# Side-chain preferences of a minibinder against a Roseibacillus thioesterase

The target is a thioesterase from Roseibacillus: MAWSYRRQVTFPETDASGRVHFTSVLKWAEEAEHQFLAEKGIAVLTPEGGWPRVGVQCDYRLPFAFGDEFEVELVLAQMGRKSLRWSFRILNVSSDVAAEGEMTTVFVEQGEATEIPQAVRALLDE

The starting minibinder is: VSERLSPRIRWLLLEQLYERVQALRDEDGRPFFFQRVEERGDEITARVRSERGREATVTARLN

The predicted pose of the binder on its target:
């Protein structure tokens, strides 16, 4: 089930050459995940926890520049006992896949990785 | 003890990778571009390529 997040590249996301910094691309995938959770009514951050990222892999195929539009297609690829594995593709205005990869987040509560509560699992399955 | 990187250390390693790659030049003086980034355990590895097709691997790790 693909979910989509869109915006434009902002100036701080680029270096002096006008090319997008590679970490900005990773942040776009994170923004998409946070928006997905928010739309499901799942808190992204609490005083005691959240969904820290513990792994990432990204292939970079085509560049972005300031003012370019991008679209992140996000899929929850696997729901583990304590973790979520996400797949993402980042499309340019021509709908080419300019970047793609995976990221893993872990449910943390009280400073420790814990089992994802059933209520949260139900929201993720909608 | 966890094998995963803390969020703060992770961003420090990503910044290290960026700076090291920005300093790389091929034999013609051309810059390198990120092709793939992967976090594995306590290190982050980047595969990079210049426009002339030269490849390099750069790894940043805790310590």
């Amino acid at each position: 089930m693909a979910w989509s997040y869109r915006r434009q590249v902002t100036f701080p996301e680029t270096d002096a050459s006008g090319r997008v910094h590679f970490t900005s691309v990773l942040k776009w995938a994170e923004e998409a995940e946070h928006q997905f959770l928010a739309e499901k009514g799942i808190a992204v951050l609490t005083p005691e926890g959240g969904w820290p990222r513990v792994g990432v892999q990204c292939d970079y195929r085509l560049p972005f520049a300031f003012g370019d539009e991008f679209e992140v297609e996000l899929v929850l690829a696997q729901m583990g006992r304590k973790s979520l594995r996400w797949s993402f593709r980042i499309l340019n205005v021509s709908s080419d896949v300019a970047a793609e990869g995976e990221m893993t987040t872990v449910f943390v509560e009280q400073g420790e990785a814990t089992e994802i509560p059933q209520a949260v699992r139900a929201l993720l399955d909608e | 003890v966890s094998e995963r990187l803390s969020p703060r250390i992770r961003w420090l390693l990503l910044e290290q990778l960026y700076e090291r790659v920005q300093a790389l030049r091929d034999e013609d003086g051309r810059p390198f571009f990120f092709q793939r980034v992967e976090e594995r355990g306590d290190e982050i590895t980047a595969r990079v390529r210049s426009e002339r097709g030269r490849e390099a691997t750069v790894t940043a790790r805790l310590n």

All structures and binding effects described here come from computation rather than measurement.

## E39K and R47E

The first candidate reverses two charges in the starting design, its parent. Binder E39 lies against target V56 and shares a backbone hydrogen bond with it, while binder R47 has no steady target contact. Predicted binding is weaker. K39 keeps that bond and adds one to the backbone of target V54, but the binder shifts, and neither mutation can be blamed alone.

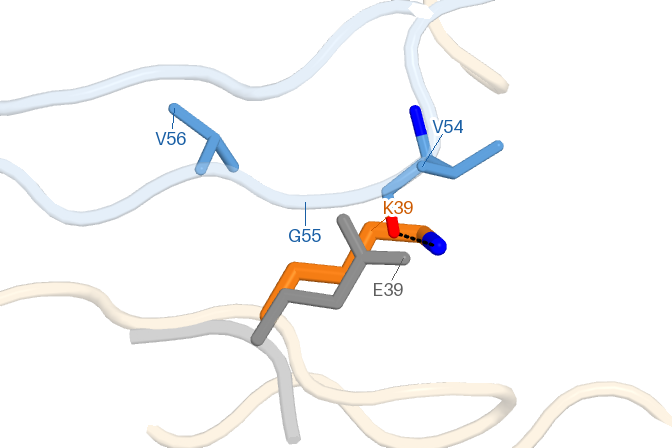
E39K beside target V54, G55 and V56, with the old side chain gray, the new one orange and target residues blue. Only one of the repeated predictions is pictured each time, with dashes for its possible hydrogen bonds; the description keeps to bonds found in a majority of the models.

## R4Y and L14F

In the binder, loop residue R4 touches target V54, and helix residue L14 meets target F22 and T23. Making both aromatic is predicted to strengthen binding greatly. Y4 adds target P52 and F14 adds target L26, so the rings probably cover more nonpolar surface, although their shares are not separated. This candidate becomes the parent.

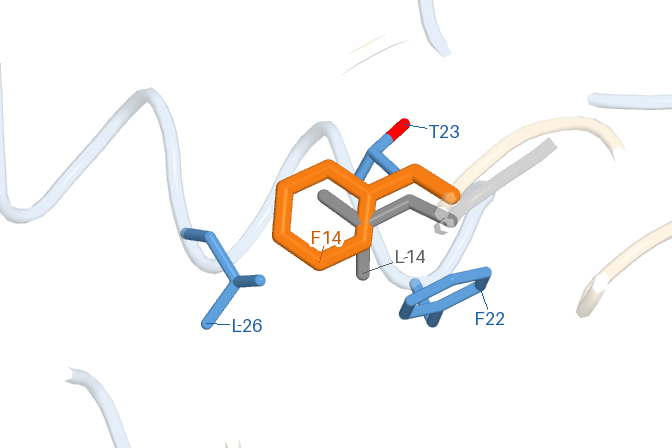
L14F beside target F22, T23 and L26.

## E3K and Q35R

Binder E3 makes no steady contact from its loop, while Q35, on the first strand, pairs its backbone with target Y60. The two mutations are computed to be favorable and are carried forward. K3 remains free and R35 keeps the same bond. Binder R10 now approaches the like-charged target R53, so the contacts do not explain the gain.

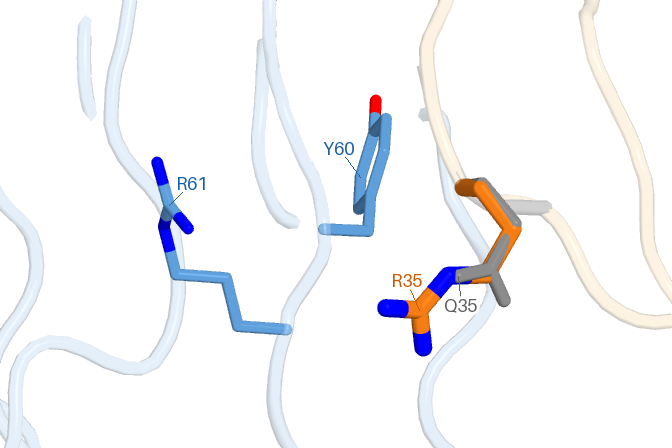
Q35R beside target Y60 and R61.

## R10Q and Y18I

Both mutations fall on the binder's helix. R10 forms a salt bridge with target E30 and rests against target R53; Y18 hydrogen-bonds to target D15 and touches target H21 and F22. Predicted binding is much weaker, and the binder cannot be placed reliably. Losing two polar anchors at once is a plausible cause.

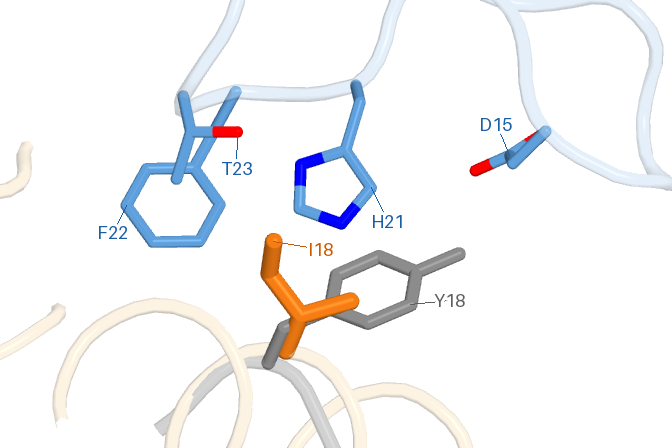
Y18I, laid onto the parent's pose, beside target D15, H21, F22 and T23.

## F14L and E15Y

Binder F14 sits against target T23 and L26, and its neighbor E15 hydrogen-bonds to target H21. Replacing both is predicted to weaken binding sharply. L14 reaches target F22 and L26, but Y15 finds no lasting partner. Either the smaller side chain at 14 or the lost hydrogen bond could be responsible.

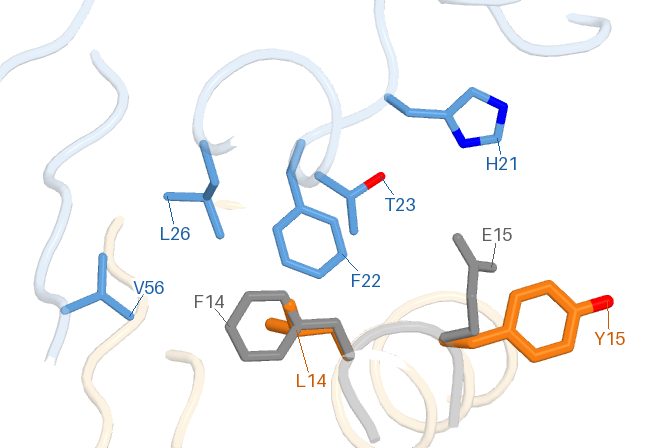
F14L and E15Y beside target H21, F22, T23 and L26.

## F33H and E39R

On the binder's first strand, F33 leans on target R19, and E39 on target G55 and V56. This pair of mutations is computed to be highly unfavorable. H33 still meets R19, while R39 touches target V54 and bonds to the backbone of target R53. As with lysine earlier, positive charge at 39 may sit poorly near that arginine, though neither case isolates it.

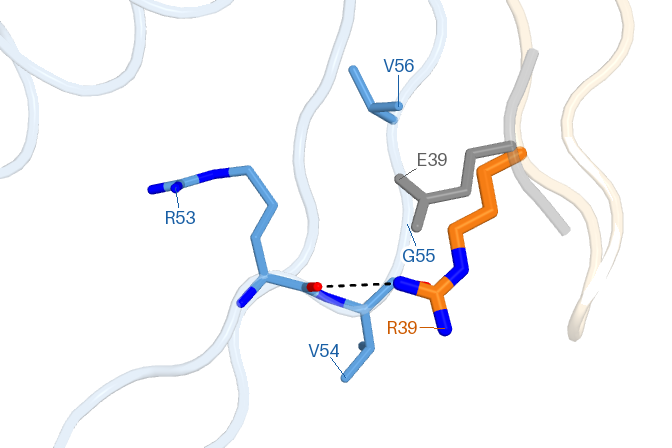
E39R beside target R53, V54, G55 and V56.

## R36Y and E38N

Binder R36 hydrogen-bonds to target Q57 and forms a salt bridge with target D59; binder E38 also touches Q57. With both replaced, predicted binding is far weaker, and no dependable arrangement emerges. Tyrosine cannot supply the charge that complements D59, which may account for the loss.

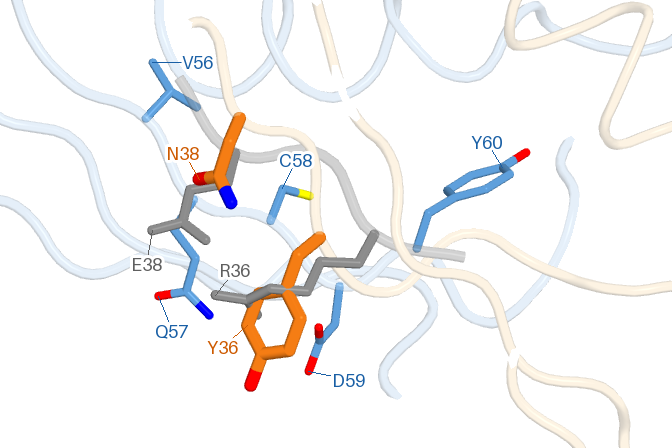
R36Y and E38N along the target strand from V56 to Y60.

## V37L

Binder V37 contacts target F22 and Y60 while its backbone pairs with target C58. Leucine here is predicted to weaken binding. It retains F22 and the backbone bond but loses Y60, and binder F14 leaves target T23. Valine's compact, β-branched shape probably fits this strand position better.

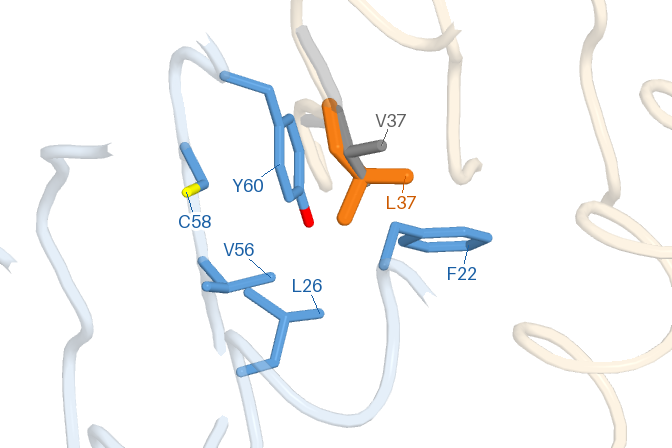
V37L among target F22, L26, V56, C58 and Y60.

## R10F

This candidate changes only binder R10, which pairs with target E30 and lies along target R53. The mutation is computed to be strongly unfavorable. F10 still touches R53, and binder W11 gains a hydrogen bond to E30, but the salt bridge is gone. The charge pair apparently matters more than relief from a neighboring positive charge.

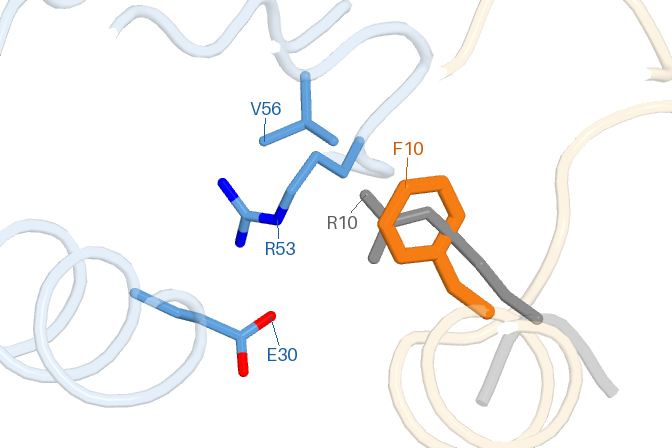
R10F beside target E30, R53 and V56.

## E39Y

Binder E39 lies over target G55 and V56, with a backbone bond to the latter. With tyrosine in its place, predicted binding is stronger, and the candidate becomes the parent. Y39 keeps these contacts and extends to target V54, while binder I44 meets target F22. A flat ring probably suits this surface of valine and glycine better than a carboxylate does.

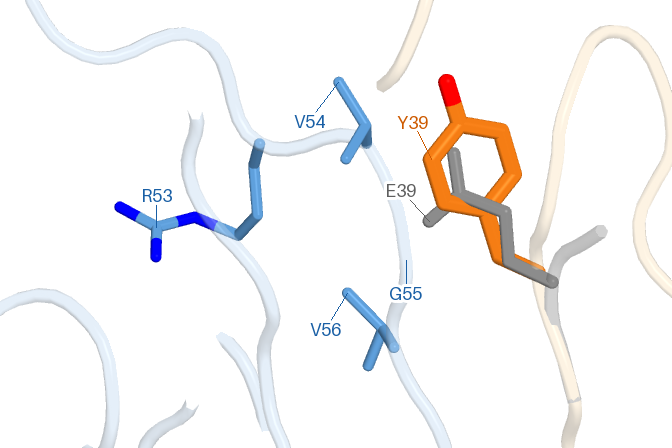
E39Y beside target R53, V54, G55 and V56.

## F14L and G41A

Binder F14 contacts target T23 and L26, whereas G41, in a binder loop, only grazes target V54. Together the mutations are predicted to weaken binding greatly. L14 touches target F22, T23 and L26, A41 has no stable contact, and binder W11 loses target L26 and E30. The ring may help seat W11, or the loop may need glycine's flexibility.

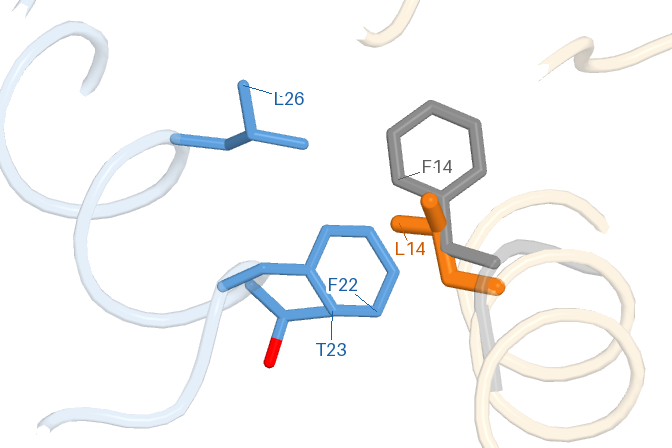
F14L beside target F22, T23 and L26.

## Y18V and R36Y

Binder Y18 hydrogen-bonds to target D15, and binder R36 engages target Q57 and D59. Predicted binding is much weaker without them, and the binder's placement becomes uncertain. Each position has now figured in two large losses, suggesting that these polar contacts matter, although neither has been changed alone.

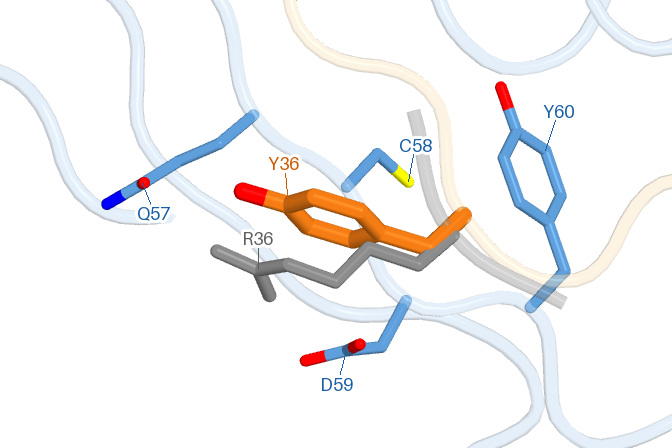
R36Y, laid onto the parent's pose, beside target Q57, C58, D59 and Y60.

## R10S

Serine replaces binder R10, the partner of target E30 and neighbor of target R53. The change is computed to be very unfavorable. S10 makes no steady contact, and binder E15 loses its bond to target H21. Since a small polar residue and a large aromatic one both fare badly, arginine's charge and reach seem to be what counts.

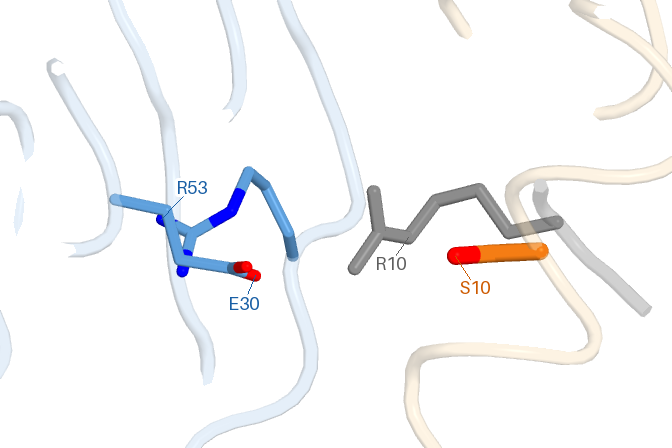
R10S beside target E30 and R53.

## R35E and Y39E

Binder R35 and Y39 make backbone bonds to target Y60 and V56, respectively, and the ring also covers target V54 and G55. Glutamate at both positions is predicted to weaken binding severely. The binder shifts, leaving E35 just brushing target C58 and E39 without a steady partner, and binder R10 loses its salt bridge. The added negative charge and the lost ring may together disrupt the strand pairing.

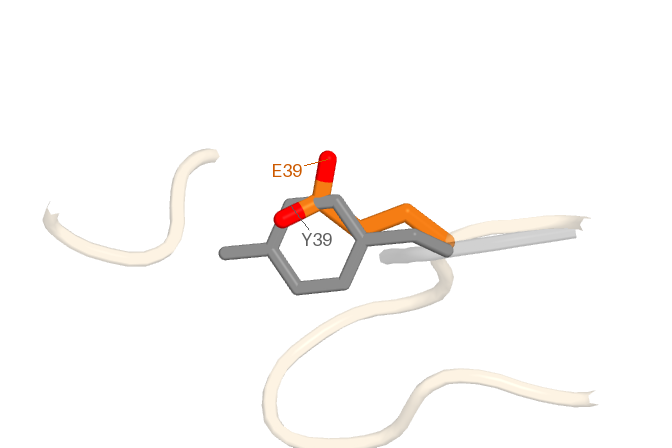
Y39E, with the parent laid onto the candidate's pose and no target residue near enough to draw.

## V37H and E38R

Binder V37 nestles against target F22 and Y60, while binder E38 only skims target V56 and Q57. The candidate's predicted binding is far weaker, with no trustworthy model of the complex. A bulkier, polar histidine probably fits the nonpolar site poorly, consistent with V37L, though R38 may contribute.

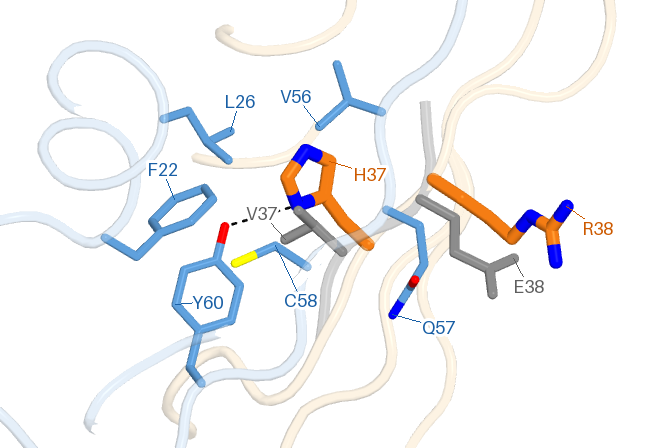
V37H and E38R among target F22, L26, V56, Q57, C58 and Y60.

## L17Y and F33E

Binder L17 touches target F22 from the helix, and binder F33 lies against target R19. The combination is computed to be unfavorable. Y17 keeps F22 and E33 forms a salt bridge with R19, but binder F14 loses target T23. The new charge pair may not repay the lost aromatic contact, or the larger Y17 may disturb the helix's fit.

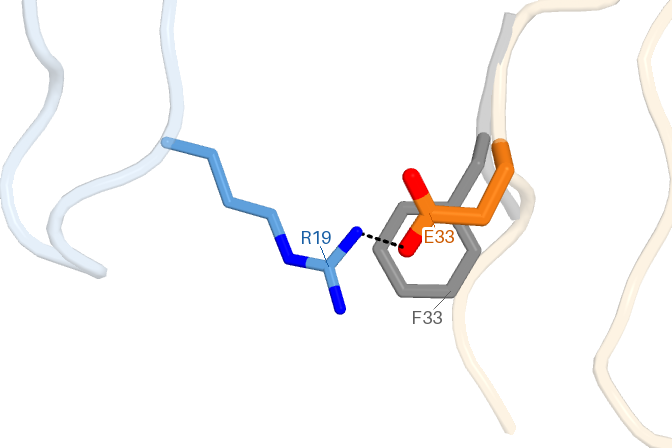
F33E beside target R19.

## R35L

Binder R35 holds target Y60 through a backbone hydrogen bond. With leucine, predicted binding is essentially unchanged, and the parent is retained. L35 makes the same bond, suggesting that this position does not need a positive side chain as long as the backbones stay paired.

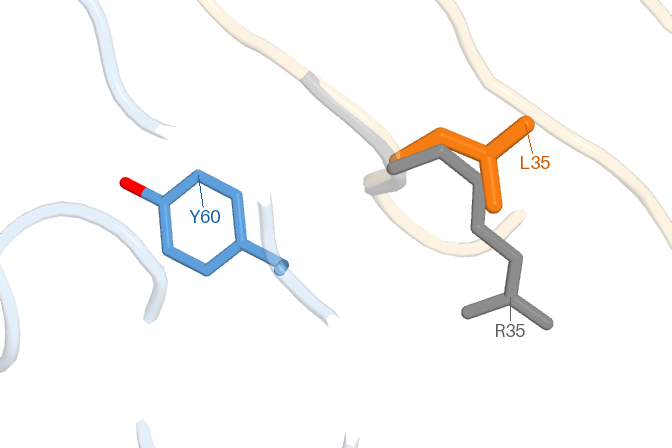
R35L beside target Y60.

## F14G and E38I

Binder F14 covers target T23 and L26, whereas binder E38 hardly reaches target V56 and Q57. These mutations are predicted to weaken binding. G14 retains only glancing contacts, while I38 settles against Q57 and binder L5 gains a backbone bond to target R53. Those gains may partly offset removal of the ring.

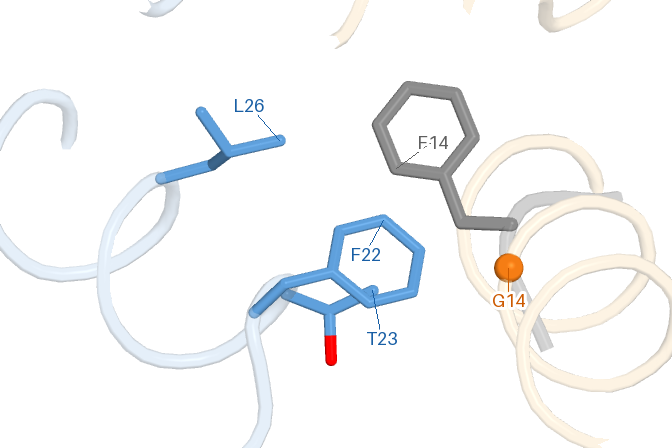
F14G beside target F22, T23 and L26.

## Y18R and V37I

Binder Y18 bonds to target D15 and touches target H21 and F22; binder V37 meets target F22 and Y60. Predicted binding is weaker for this candidate. R18 keeps H21 and F22 but loses the hydrogen bond, and I37 spreads onto target L26, V56, Q57 and C58. The wider contact may reflect crowding, or may fail to make up for the missing tyrosine.

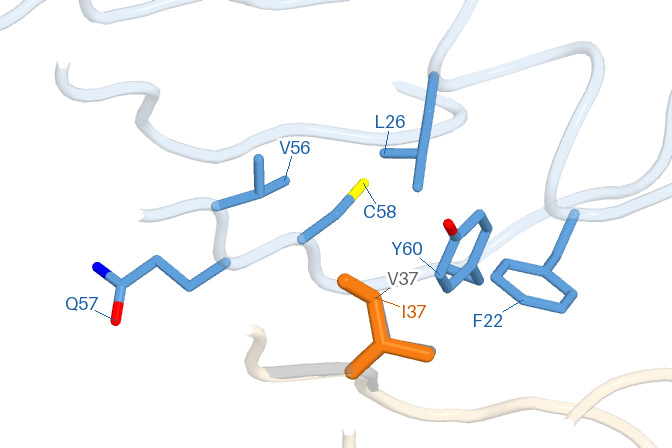
V37I among target F22, L26, V56, Q57, C58 and Y60.

## The design carrying E3K, R4Y, L14F, Q35R and E39Y

The best design overall is the parent established by E39Y. Its interface is modelled with confidence, and its predicted binding is much stronger than that of the starting design.

Its sequence is: VSKYLSPRIRWLLFEQLYERVQALRDEDGRPFFFRRVEYRGDEITARVRSERGREATVTARLN

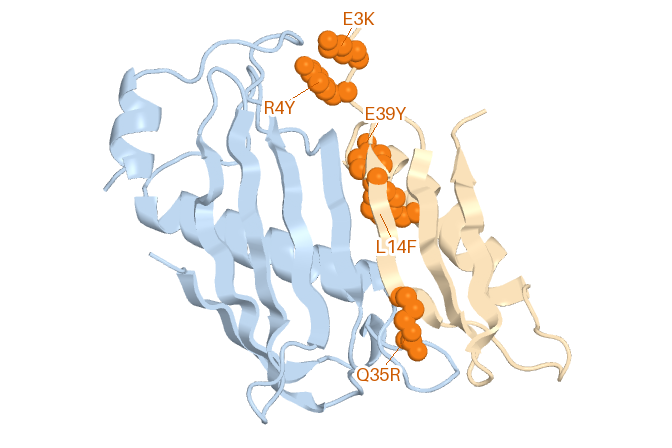
The final complex, with the target pale blue, the binder pale orange and side chains that differ from the start as orange spheres.

## What the target wants from a binder

The predictions favor a binder strand whose positions 35, 37 and 39 pair with the backbone of target Y60, C58 and V56. Position 35 accepts arginine or leucine, 37 does best with compact valine, and 39 prefers tyrosine over glutamate. On the binder's helix, arginine at 10 is favored opposite target E30. These preferences rest on single mutations and are the best supported.

Paired mutations suggest keeping aromatic residues at binder positions 4, 14 and 33, along with Y18 for target D15, E15 for target H21 and R36 for target Q57 and D59. Binder W11 and F34 also lie against the target's helix, but were never varied.

The predictions discourage removing these polar anchors, shrinking position 14, enlarging position 37 or placing a charge at 39. An extra salt bridge or a broader contact does not by itself improve predicted binding when established interactions are given up in the same candidate.